Mutating a minibinder against a 2'-5' RNA ligase family protein

The target is a 2'-5' RNA ligase family protein from Nocardioides mangrovicus.

Target sequence: MAAPAPREVAVSAAFRAGQTGLIAPVPAAEAAVGDQRAAHDSSTQLGVPAHVTVLFPFLELAEVDDQVLDELARLVRGHGRFEVAFRAAGRFPGVLWLDPDPDVPFRALTGEVAHRWPQCPPYEGVYDDVVPHLTVAEGDDEVLDAAERVVLPRLPVVTSIAEVRLIGFDGGQWETVARFDLA

Starting binder, 73 residues: MTPEELIELAVRDPEEARERLVEMLRNGELSREEAEELYEAFSRLAKEAGERDPERKEAYEQILELMRFFNGR

The two are predicted to dock like this:
């Protein structure tokens, strides 16, 4: 990654080397969202491709041994590959995202991982509702409105979700630690 | 700490409020509704600080950037 402006140091400081997460990459979405993510999405600037988050944070990297990797592989293989369409946008405060349809298979992945590792609850257990989403842009309303105008004409994105990826933060960037195929 | 208490702290000491917010976000201490309420409040604080207090505005903008990241994860 190119060295970020001093402003981005604040977001990097929210992470520690050795933190991990589980994502479902959506490479088919890159043509529709990649330019907006590169410009306006901090996760992209820290090395994360277009994705739907399965669970973050997951275990510390030091806790991820071969047994954990084997269990993740088995869990993920228990879920079939599925087709998803991104046809519409949604928002959280300061965030524009794309809505996966159906979202149930993502919720199922999140639920099974969180059940097996209850020390890693979705949203740390605070939120009642898991909302699967693909982040496009972060910013004030002007930024989000502009990003939406660019992205909506490029929808729908229809693709198959084929993998879950364990990513780890090295202190400056997220990197792939392991890949797990859906059945 | 309640969202109201955090907002009051942010008026007195934005850097301390930022540190407290990071802890609250990492520990999952905020509901989605509470996070939305805080985001709106910090947006108002940044706007009210304006050009008259650029250091304070910048502090609130950094809080907003942090919240956007956590909101979109």
């Amino acid at each position: 990654m190119a060295a970020p402006a001093p402003r981005e140091v604040a977001v990097s400081a929210a992470f520690r080397a050795g933190q991990t997460g589980l994502i479902a990459p959506v490479p088919a979405a890159e043509a529709a969202v990649g330019d907006q993510r590169a410009a306006h999405d901090s996760s992209t600037q820290l090395g994360v491709p277009a994705h739907v988050t399965v669970l973050f944070p997951f275990l510390e990297l030091a806790e991820v041994d071969d047994q954990v990797l084997d269990e993740l592989a088995r869990l993920v293989r228990g879920h079939g590959r599925f087709e998803v369409a991104f046809r519409a946008a949604g928002r959280f405060p300061g965030v524009l995202w794309l809505d996966p349809d159906p979202d149930v298979p993502f919720r199922a992945l999140t639920g099974e991982v969180a059940h097996r590792w209850p020390q890693c609850p979705p949203y740390e257990g605070v939120y009642d509702d898991v909302v699967p989403h693909l982040t496009v842009a972060e910013g004030d309303d002007e930024v989000l409105d502009a990003a939406e105008r660019v992205v909506l004409p490029r929808l729908p994105v229809v693709t198959s979700i084929a993998e879950v990826r364990l990513i780890g933060f090295d202190g400056g960037q997220w990197e792939t630690v392991a890949r797990f195929d859906l059945a | 700490m309640t969202p109201e208490e955090l907002i009051e702290l942010a008026v007195r000491d934005p850097e301390e409020a930022r540190e407290r917010l990071v802890e609250m976000l990492r520990n999952g201490e905020l509901s989605r509704e509470e996070a939305e309420e805080l985001y709106e409040a910090f947006s108002r604080l940044a706007k009210e600080a304006g050009e008259r207090d650029p250091e304070r505005k910048e502090a609130y903008e950094q809080i907003l950037e942090l919240m956007r990241f956590f909101n979109g994860r």

Nothing here has been measured: every structure and every effect on binding is a model's prediction.

1. Does lysine in place of the binder's Asn71 sacrifice binding strength? Prediction: yes, a great deal. Asn71, near the end of helix 4, hydrogen-bonds to the backbone of target Pro93. The mutant cannot be placed reliably on the target, so lysine's contacts are unknown. A long, charged side chain may be a poor substitute for a short amide. The starting design remains the incumbent, the best so far.

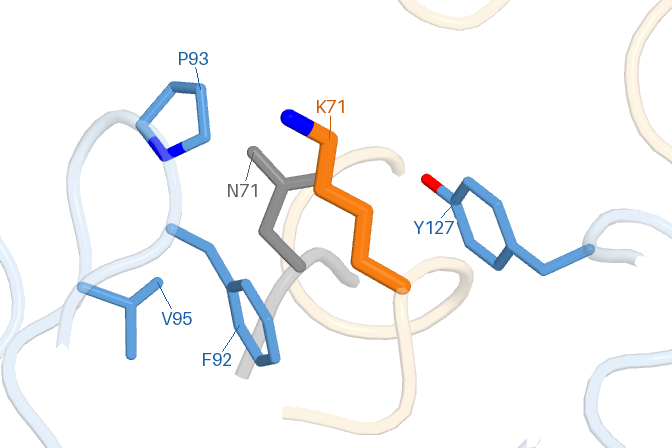
Lysine in place of Asn71, with target Phe92, Pro93, Val95 and Tyr127; close-ups show the old side chain in gray, the new in orange and target residues in blue. The close-ups each come from a single predicted structure, whose polar contacts are dashed; the text goes by what most predictions agree on, which may be fewer bonds.

2. Is the mutant with isoleucine in place of Leu66 and tryptophan in place of Arg73 a stronger binder? Prediction: yes, stronger. The binder's terminal Arg73 rests against target Phe56, its backbone hydrogen-bonded to His133. Tryptophan keeps both contacts, spreads onto target Ser43, Val48, Ile167 and Trp174, and adds a backbone bond to Thr53. Ile66, in helix 4, only grazes the target, as leucine did. A broad ring plausibly suits this largely nonpolar patch, though the two mutations are not separated. Both enter the incumbent.

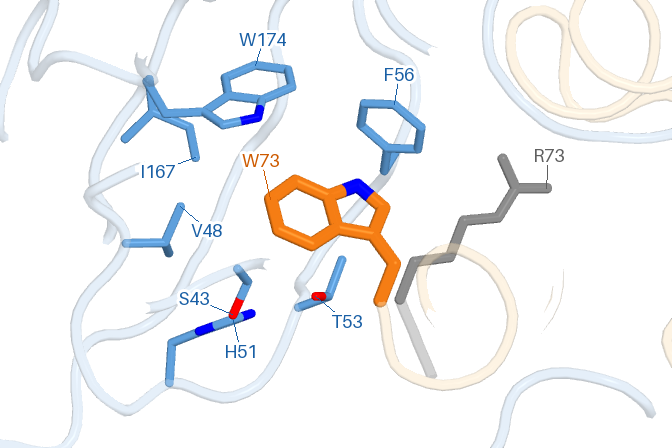
Tryptophan in place of Arg73, with target Ser43, Val48, Thr53, Phe56, Ile167 and Trp174.

3. Which binds more strongly, the incumbent or a mutant with asparagine in place of Val22 and leucine in place of Phe70? Prediction: the incumbent. Binder Val22, in helix 2, and Phe70, in helix 4, both lie against target Ala14, and Phe70 also meets Phe15. Asn22 only brushes Ala14, Leu70 holds no lasting contact, and binder Arg26 loses its hydrogen bond to the Ala14 backbone. Thinner nonpolar cover here may explain the setback.

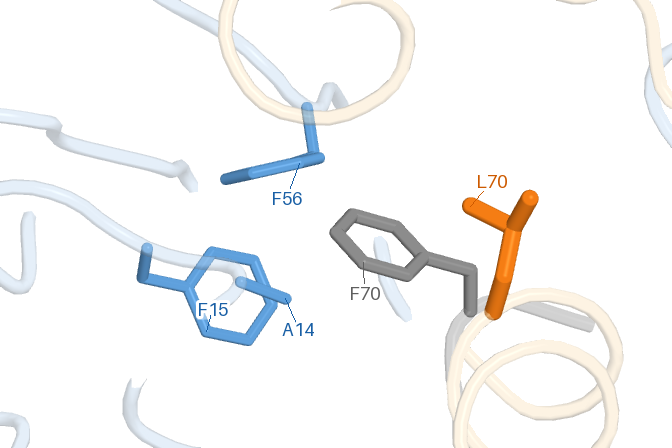
Leucine in place of Phe70, with target Ala14, Phe15 and Phe56.

4. What is the call on tyrosine in place of both Glu65 and Asn71: keep, cut or indifferent? Prediction: cut; binding worsens sharply. Binder Glu65, in helix 4, forms a salt bridge with target Arg7. Tyr65 lies along target Pro6, Arg7 and Ala10 but has no charge to offer. Tyr71 gives up the Pro93 hydrogen bond and merely skims target Phe92, Val95 and His133. The added surface apparently cannot repay the lost polar interactions.

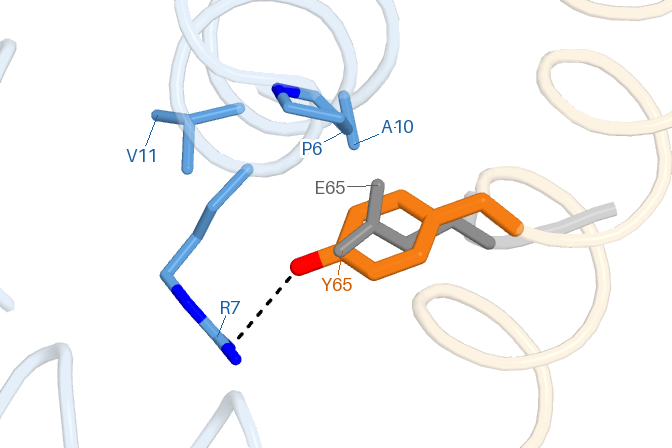
Tyrosine in place of Glu65, with target Pro6, Arg7, Ala10 and Val11.

5. Does aspartate in place of Arg68, with tryptophan in place of Phe69, enhance binding? Prediction: no, it greatly reduces binding. In helix 4, Arg68 lies against target Gly94, Glu138 and Gly139, and Phe69 against Val11, Phe15, Ser42, Ser43, Leu46 and Glu138. No trustworthy pose emerges for the mutant. Aspartate could be repelled by Glu138, and tryptophan could be too large, but either cause is conjecture.

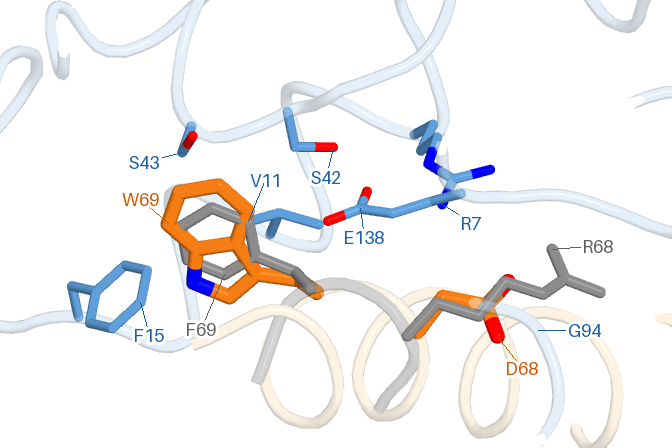
Aspartate in place of Arg68 and tryptophan in place of Phe69, with target Val11, Phe15, Ser42, Gly94 and Glu138.

6. Does glutamine in place of Phe69 sacrifice binding strength? Prediction: no, strength improves greatly. Gln69 keeps target Phe15 and Ser42 and adds Ala14, while letting go of Val11, Ser43, Leu46 and Glu138. Binder Trp73 picks up target Ile23. The contacts alone do not explain so large a gain; perhaps the ring crowded this site and a slimmer side chain lets the helix settle. This mutant becomes the incumbent.

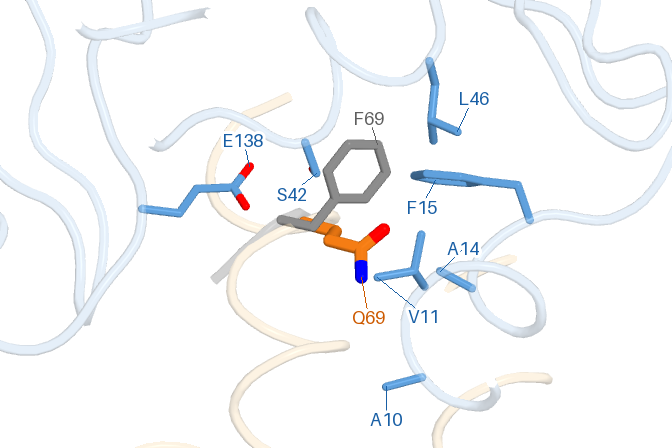
Glutamine in place of Phe69, with target Val11, Ala14, Phe15, Ser42, Leu46 and Glu138.

7. Is the mutant with aspartate in place of Asn27 and isoleucine in place of Gln69 a stronger binder? Prediction: yes, stronger. Asn27, in helix 2, hardly reaches target Arg16 and Pro57, whereas Asp27 forms a salt bridge with Arg16. Ile69 keeps glutamine's partners and adds target Ala10 and Val11, a nonpolar helix face that should suit a compact, branched hydrocarbon. Binder Trp73 loses Ile23 and its backbone bond to His133. Either mutation could supply the gain, and both are carried forward.

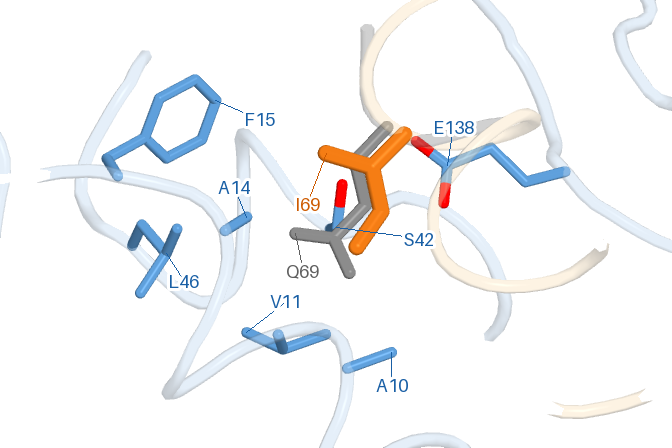
Isoleucine in place of Gln69, with target Ala10, Val11, Ala14, Phe15 and Ser42.

8. Set aspartate in place of Arg68, with proline in place of Ile69, against the incumbent: which binds more strongly? Prediction: the incumbent, by far. The mutant has no dependable pose, so nothing shows what replaces Arg68 against target Glu138 or Ile69 against Phe15. Proline lacks the backbone hydrogen that a helix relies on and may distort helix 4. Aspartate again risks repulsion, but again it is not tested alone.

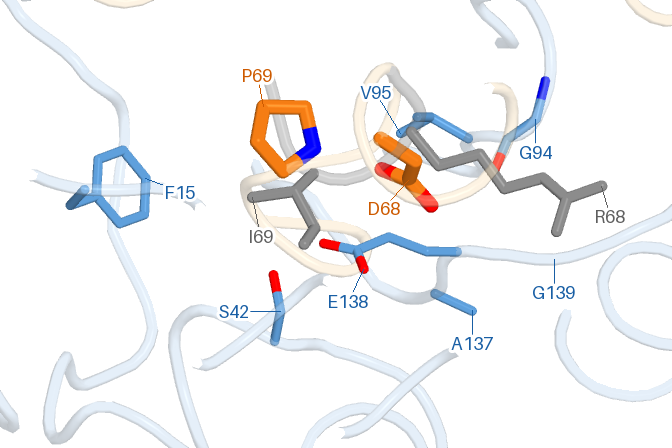
Aspartate in place of Arg68 and proline in place of Ile69, overlaid on the incumbent's pose, with target Phe15, Ser42, Gly94, Glu138 and Gly139.

9. Keep, cut or indifferent: leucine in place of Phe70, this time alone? Prediction: cut; binding is much worse. The incumbent's Phe70 spans target Ala14, Phe15 and Phe56, while leucine reaches only Ala14. In helix 2, binder Arg26 loses its hold on target Gln19, and Asp27 its salt bridge with Arg16. The ring seems both to engage the target's phenylalanines and to help position the binder's other contacts.

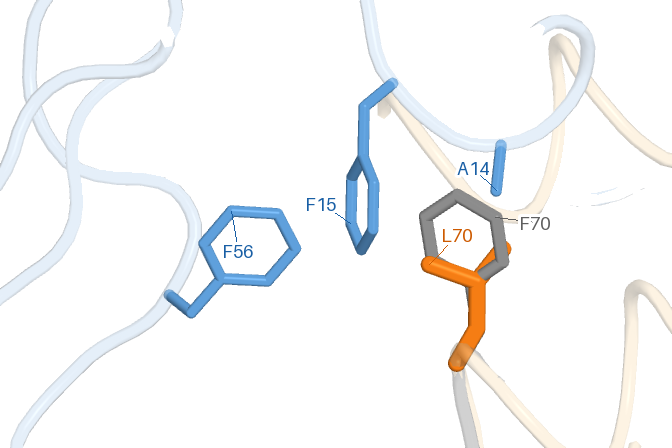
Leucine in place of Phe70 as a single mutation, with target Ala14, Phe15 and Phe56.

10. Does phenylalanine in place of Val22 enhance binding? Prediction: no, it reduces binding. The incumbent's Val22 sits just within reach of target Ala13 and Ala14, and Phe22 presses on both. Binder Arg32 gains target Tyr123 and Glu65 gains Pro6, but Arg26 no longer packs against Gln19. These contacts do not clearly explain the decline; the ring may nudge helix 2 out of position. Valine stays.

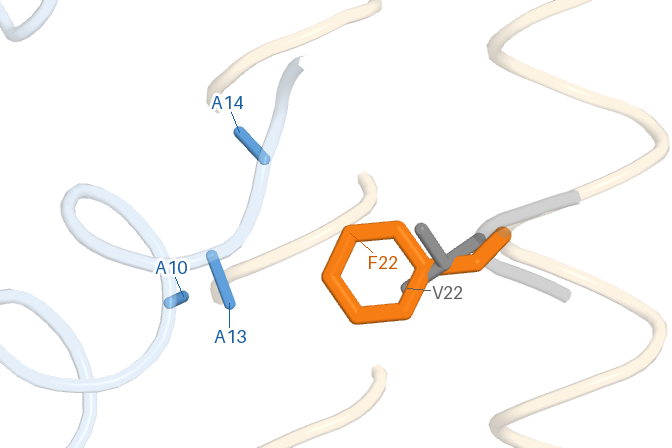
Phenylalanine in place of Val22, with target Ala10, Ala13 and Ala14.

11. Does leucine in place of Glu58, with tyrosine in place of Phe70, sacrifice binding strength? Prediction: yes, heavily. Glu58, in helix 4, has no regular partner on the target, while Leu58 meets Pro6. Tyr70 stays on target Ala14 and hydrogen-bonds to its backbone, but leaves Phe15 and Phe56. Binder Arg26 and Asp27 lose their links to Gln19 and Arg16, just as with Leu70. That resemblance points to position 70, where a hydroxyl may pull the ring off its nonpolar seat, although Leu58 could contribute.

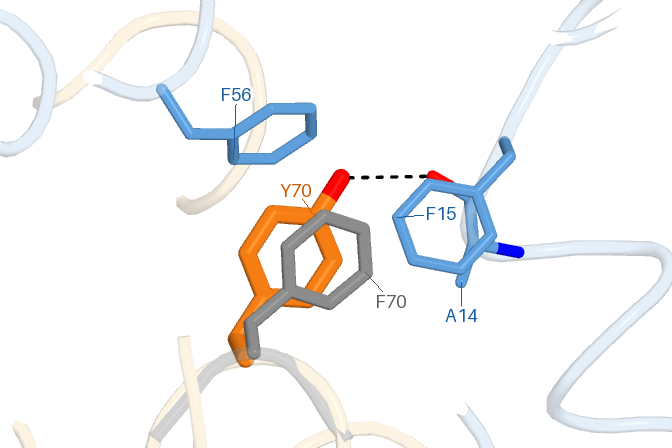
Tyrosine in place of Phe70, with target Ala14, Phe15 and Phe56.

12. Is the mutant with phenylalanine in place of Gly72 and arginine in place of Trp73 a stronger binder? Prediction: no, a far weaker one. Gly72 ends helix 4, its backbone hydrogen-bonded to target His133 and Thr135. In the mutant the binder shifts, and Phe72 takes over part of tryptophan's site, touching target Phe56 and Trp174 and bonding through its backbone to Thr53. Arg73 retains only Phe56, and binder Asn71 loses Pro93. A ring one position earlier apparently cannot fill this site without displacing its neighbors.

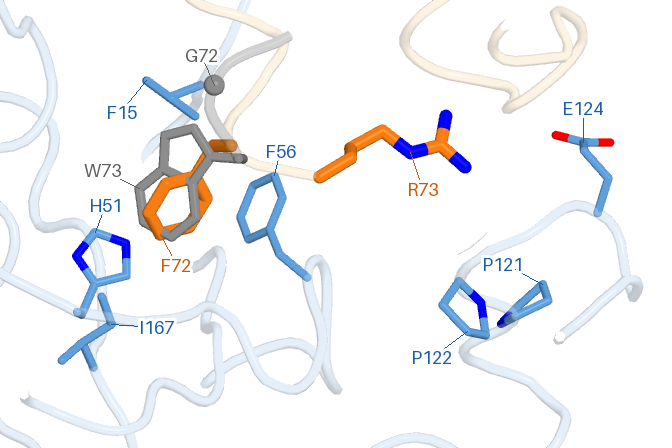
Phenylalanine in place of Gly72 and arginine in place of Trp73, with target Phe15, His51, Phe56, Pro121 and Ile167.

13. Which binds more strongly, the incumbent or a mutant with glutamate in place of Asp27 and threonine in place of Glu65? Prediction: the incumbent. Glu27 keeps the negative charge but loses the salt bridge with target Arg16, only grazing Pro121, which suggests that length matters too. Thr65 touches target Arg7 and Ala10 but cannot pair with the arginine's charge. Both salt bridges vanish together, so their separate worth is unknown.

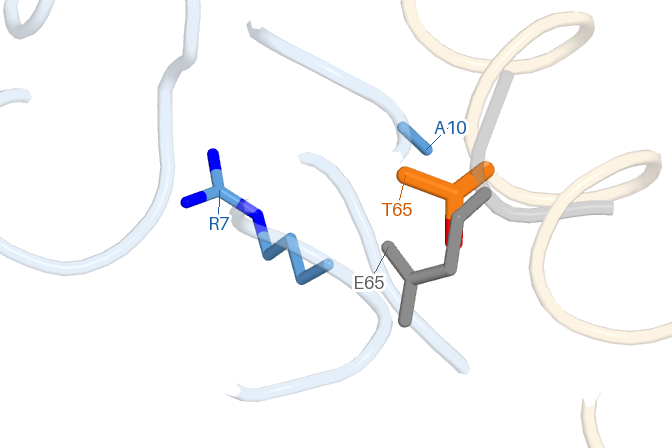
Threonine in place of Glu65, with target Arg7 and Ala10.

14. What is the call on threonine in place of Val22 with tyrosine in place of Ile66? Prediction: cut; binding falls steeply. Thr22 loses valine's light touch on target Ala13 and Ala14, and Tyr66 lies on Ala14 where isoleucine lay on Ala10. Helix 4 gains contacts with target Pro6 and Val9, while binder Arg26 comes away from Arg16 and Gln19. The bulkier tyrosine may tilt the binder, or the polar threonine may suit the alanines poorly.

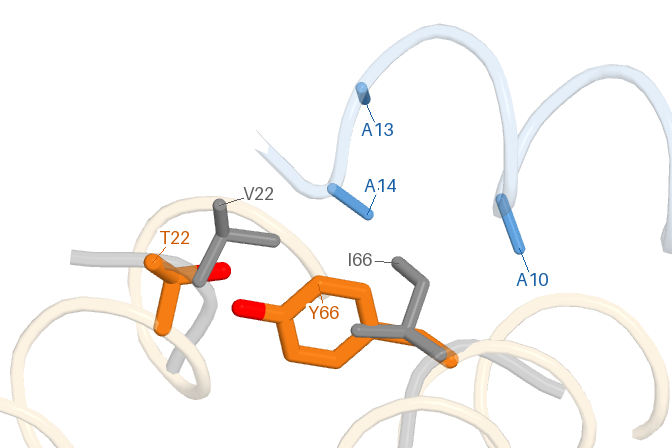
Threonine in place of Val22 and tyrosine in place of Ile66, with target Ala10, Ala13 and Ala14.

15. Does methionine in place of Glu58, with leucine in place of Arg68, enhance binding? Prediction: no, it reduces binding severely. Neither residue at 58 engages the target consistently. Leu68 still meets target Gly94 and Glu138 but not Gly139, and binder Arg26 stops packing against Arg16. These modest changes hardly account for the drop. Arginine's positive charge may matter beside acidic Glu138, though no salt bridge appears and Met58 cannot be ruled out.

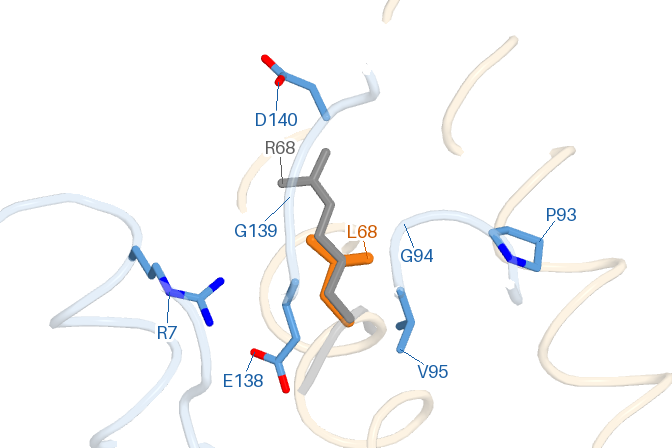
Leucine in place of Arg68, with target Gly94, Val95, Glu138, Gly139 and Asp140.

16. Does aspartate in place of Gly72 sacrifice binding strength? Prediction: yes, by a wide margin. Asp72 still hydrogen-bonds to target His133 and Thr135, and now packs against Val95, Thr135 and Glu138. However, its carboxylate sits close to the negative charges of target Asp41 and Glu138. Binder Glu65 also comes near Glu138, and Arg26 loses hydrogen bonds to Ala14 and Gln19. Repulsion in a confined space is the likely cause, and glycine stays.

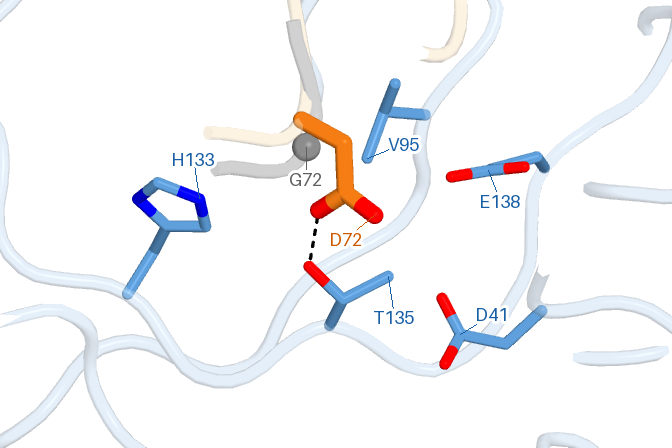
Aspartate in place of Gly72, with target Asp41, Val95, His133, Thr135 and Glu138.

The best design overall is mutant 7, predicted to bind far more strongly than the start, with a confidently modelled interface. It carries aspartate in place of Asn27, isoleucine in place of both Leu66 and Phe69, and tryptophan in place of Arg73.

Final binder: MTPEELIELAVRDPEEARERLVEMLRDGELSREEAEELYEAFSRLAKEAGERDPERKEAYEQILEIMRIFNGW

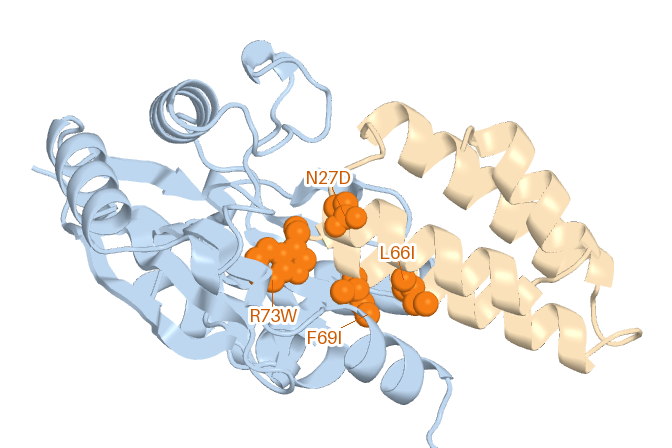
The whole final complex, with the target pale blue, the binder pale orange and side chains that differ from the start as orange spheres.

The predictions favor a binder anchored by the end of helix 4 and its terminal residue. They prefer a medium-sized side chain to a ring at binder position 69, with isoleucine covering target Ala10, Val11, Ala14 and Phe15. They favor phenylalanine at 70 against Phe15 and Phe56, asparagine at 71 for the Pro93 backbone, glycine at 72 beside His133 and Thr135, and tryptophan at 73 against Phe15, Phe56, Ile167 and Trp174.

Around this core, the favored design pairs Asp27 and Glu65 with target Arg16 and Arg7, sets Arg68 beside Glu138, and keeps modest aliphatic residues at 22 and 66. Except at 22, these preferences rest on paired mutations and are less certain. Binder Arg26, Arg32, Glu36 and Tyr39 also contact the target but are never varied.

The predictions argue against acids near target Asp41 and Glu138, proline within helix 4, extra bulk at binder positions 22, 71 and 72, and leucine or tyrosine at 70. They also warn against adding contact for its own sake: Phe22 and Asp72 each touch more of the target than the residue they replace, yet both are predicted to weaken binding.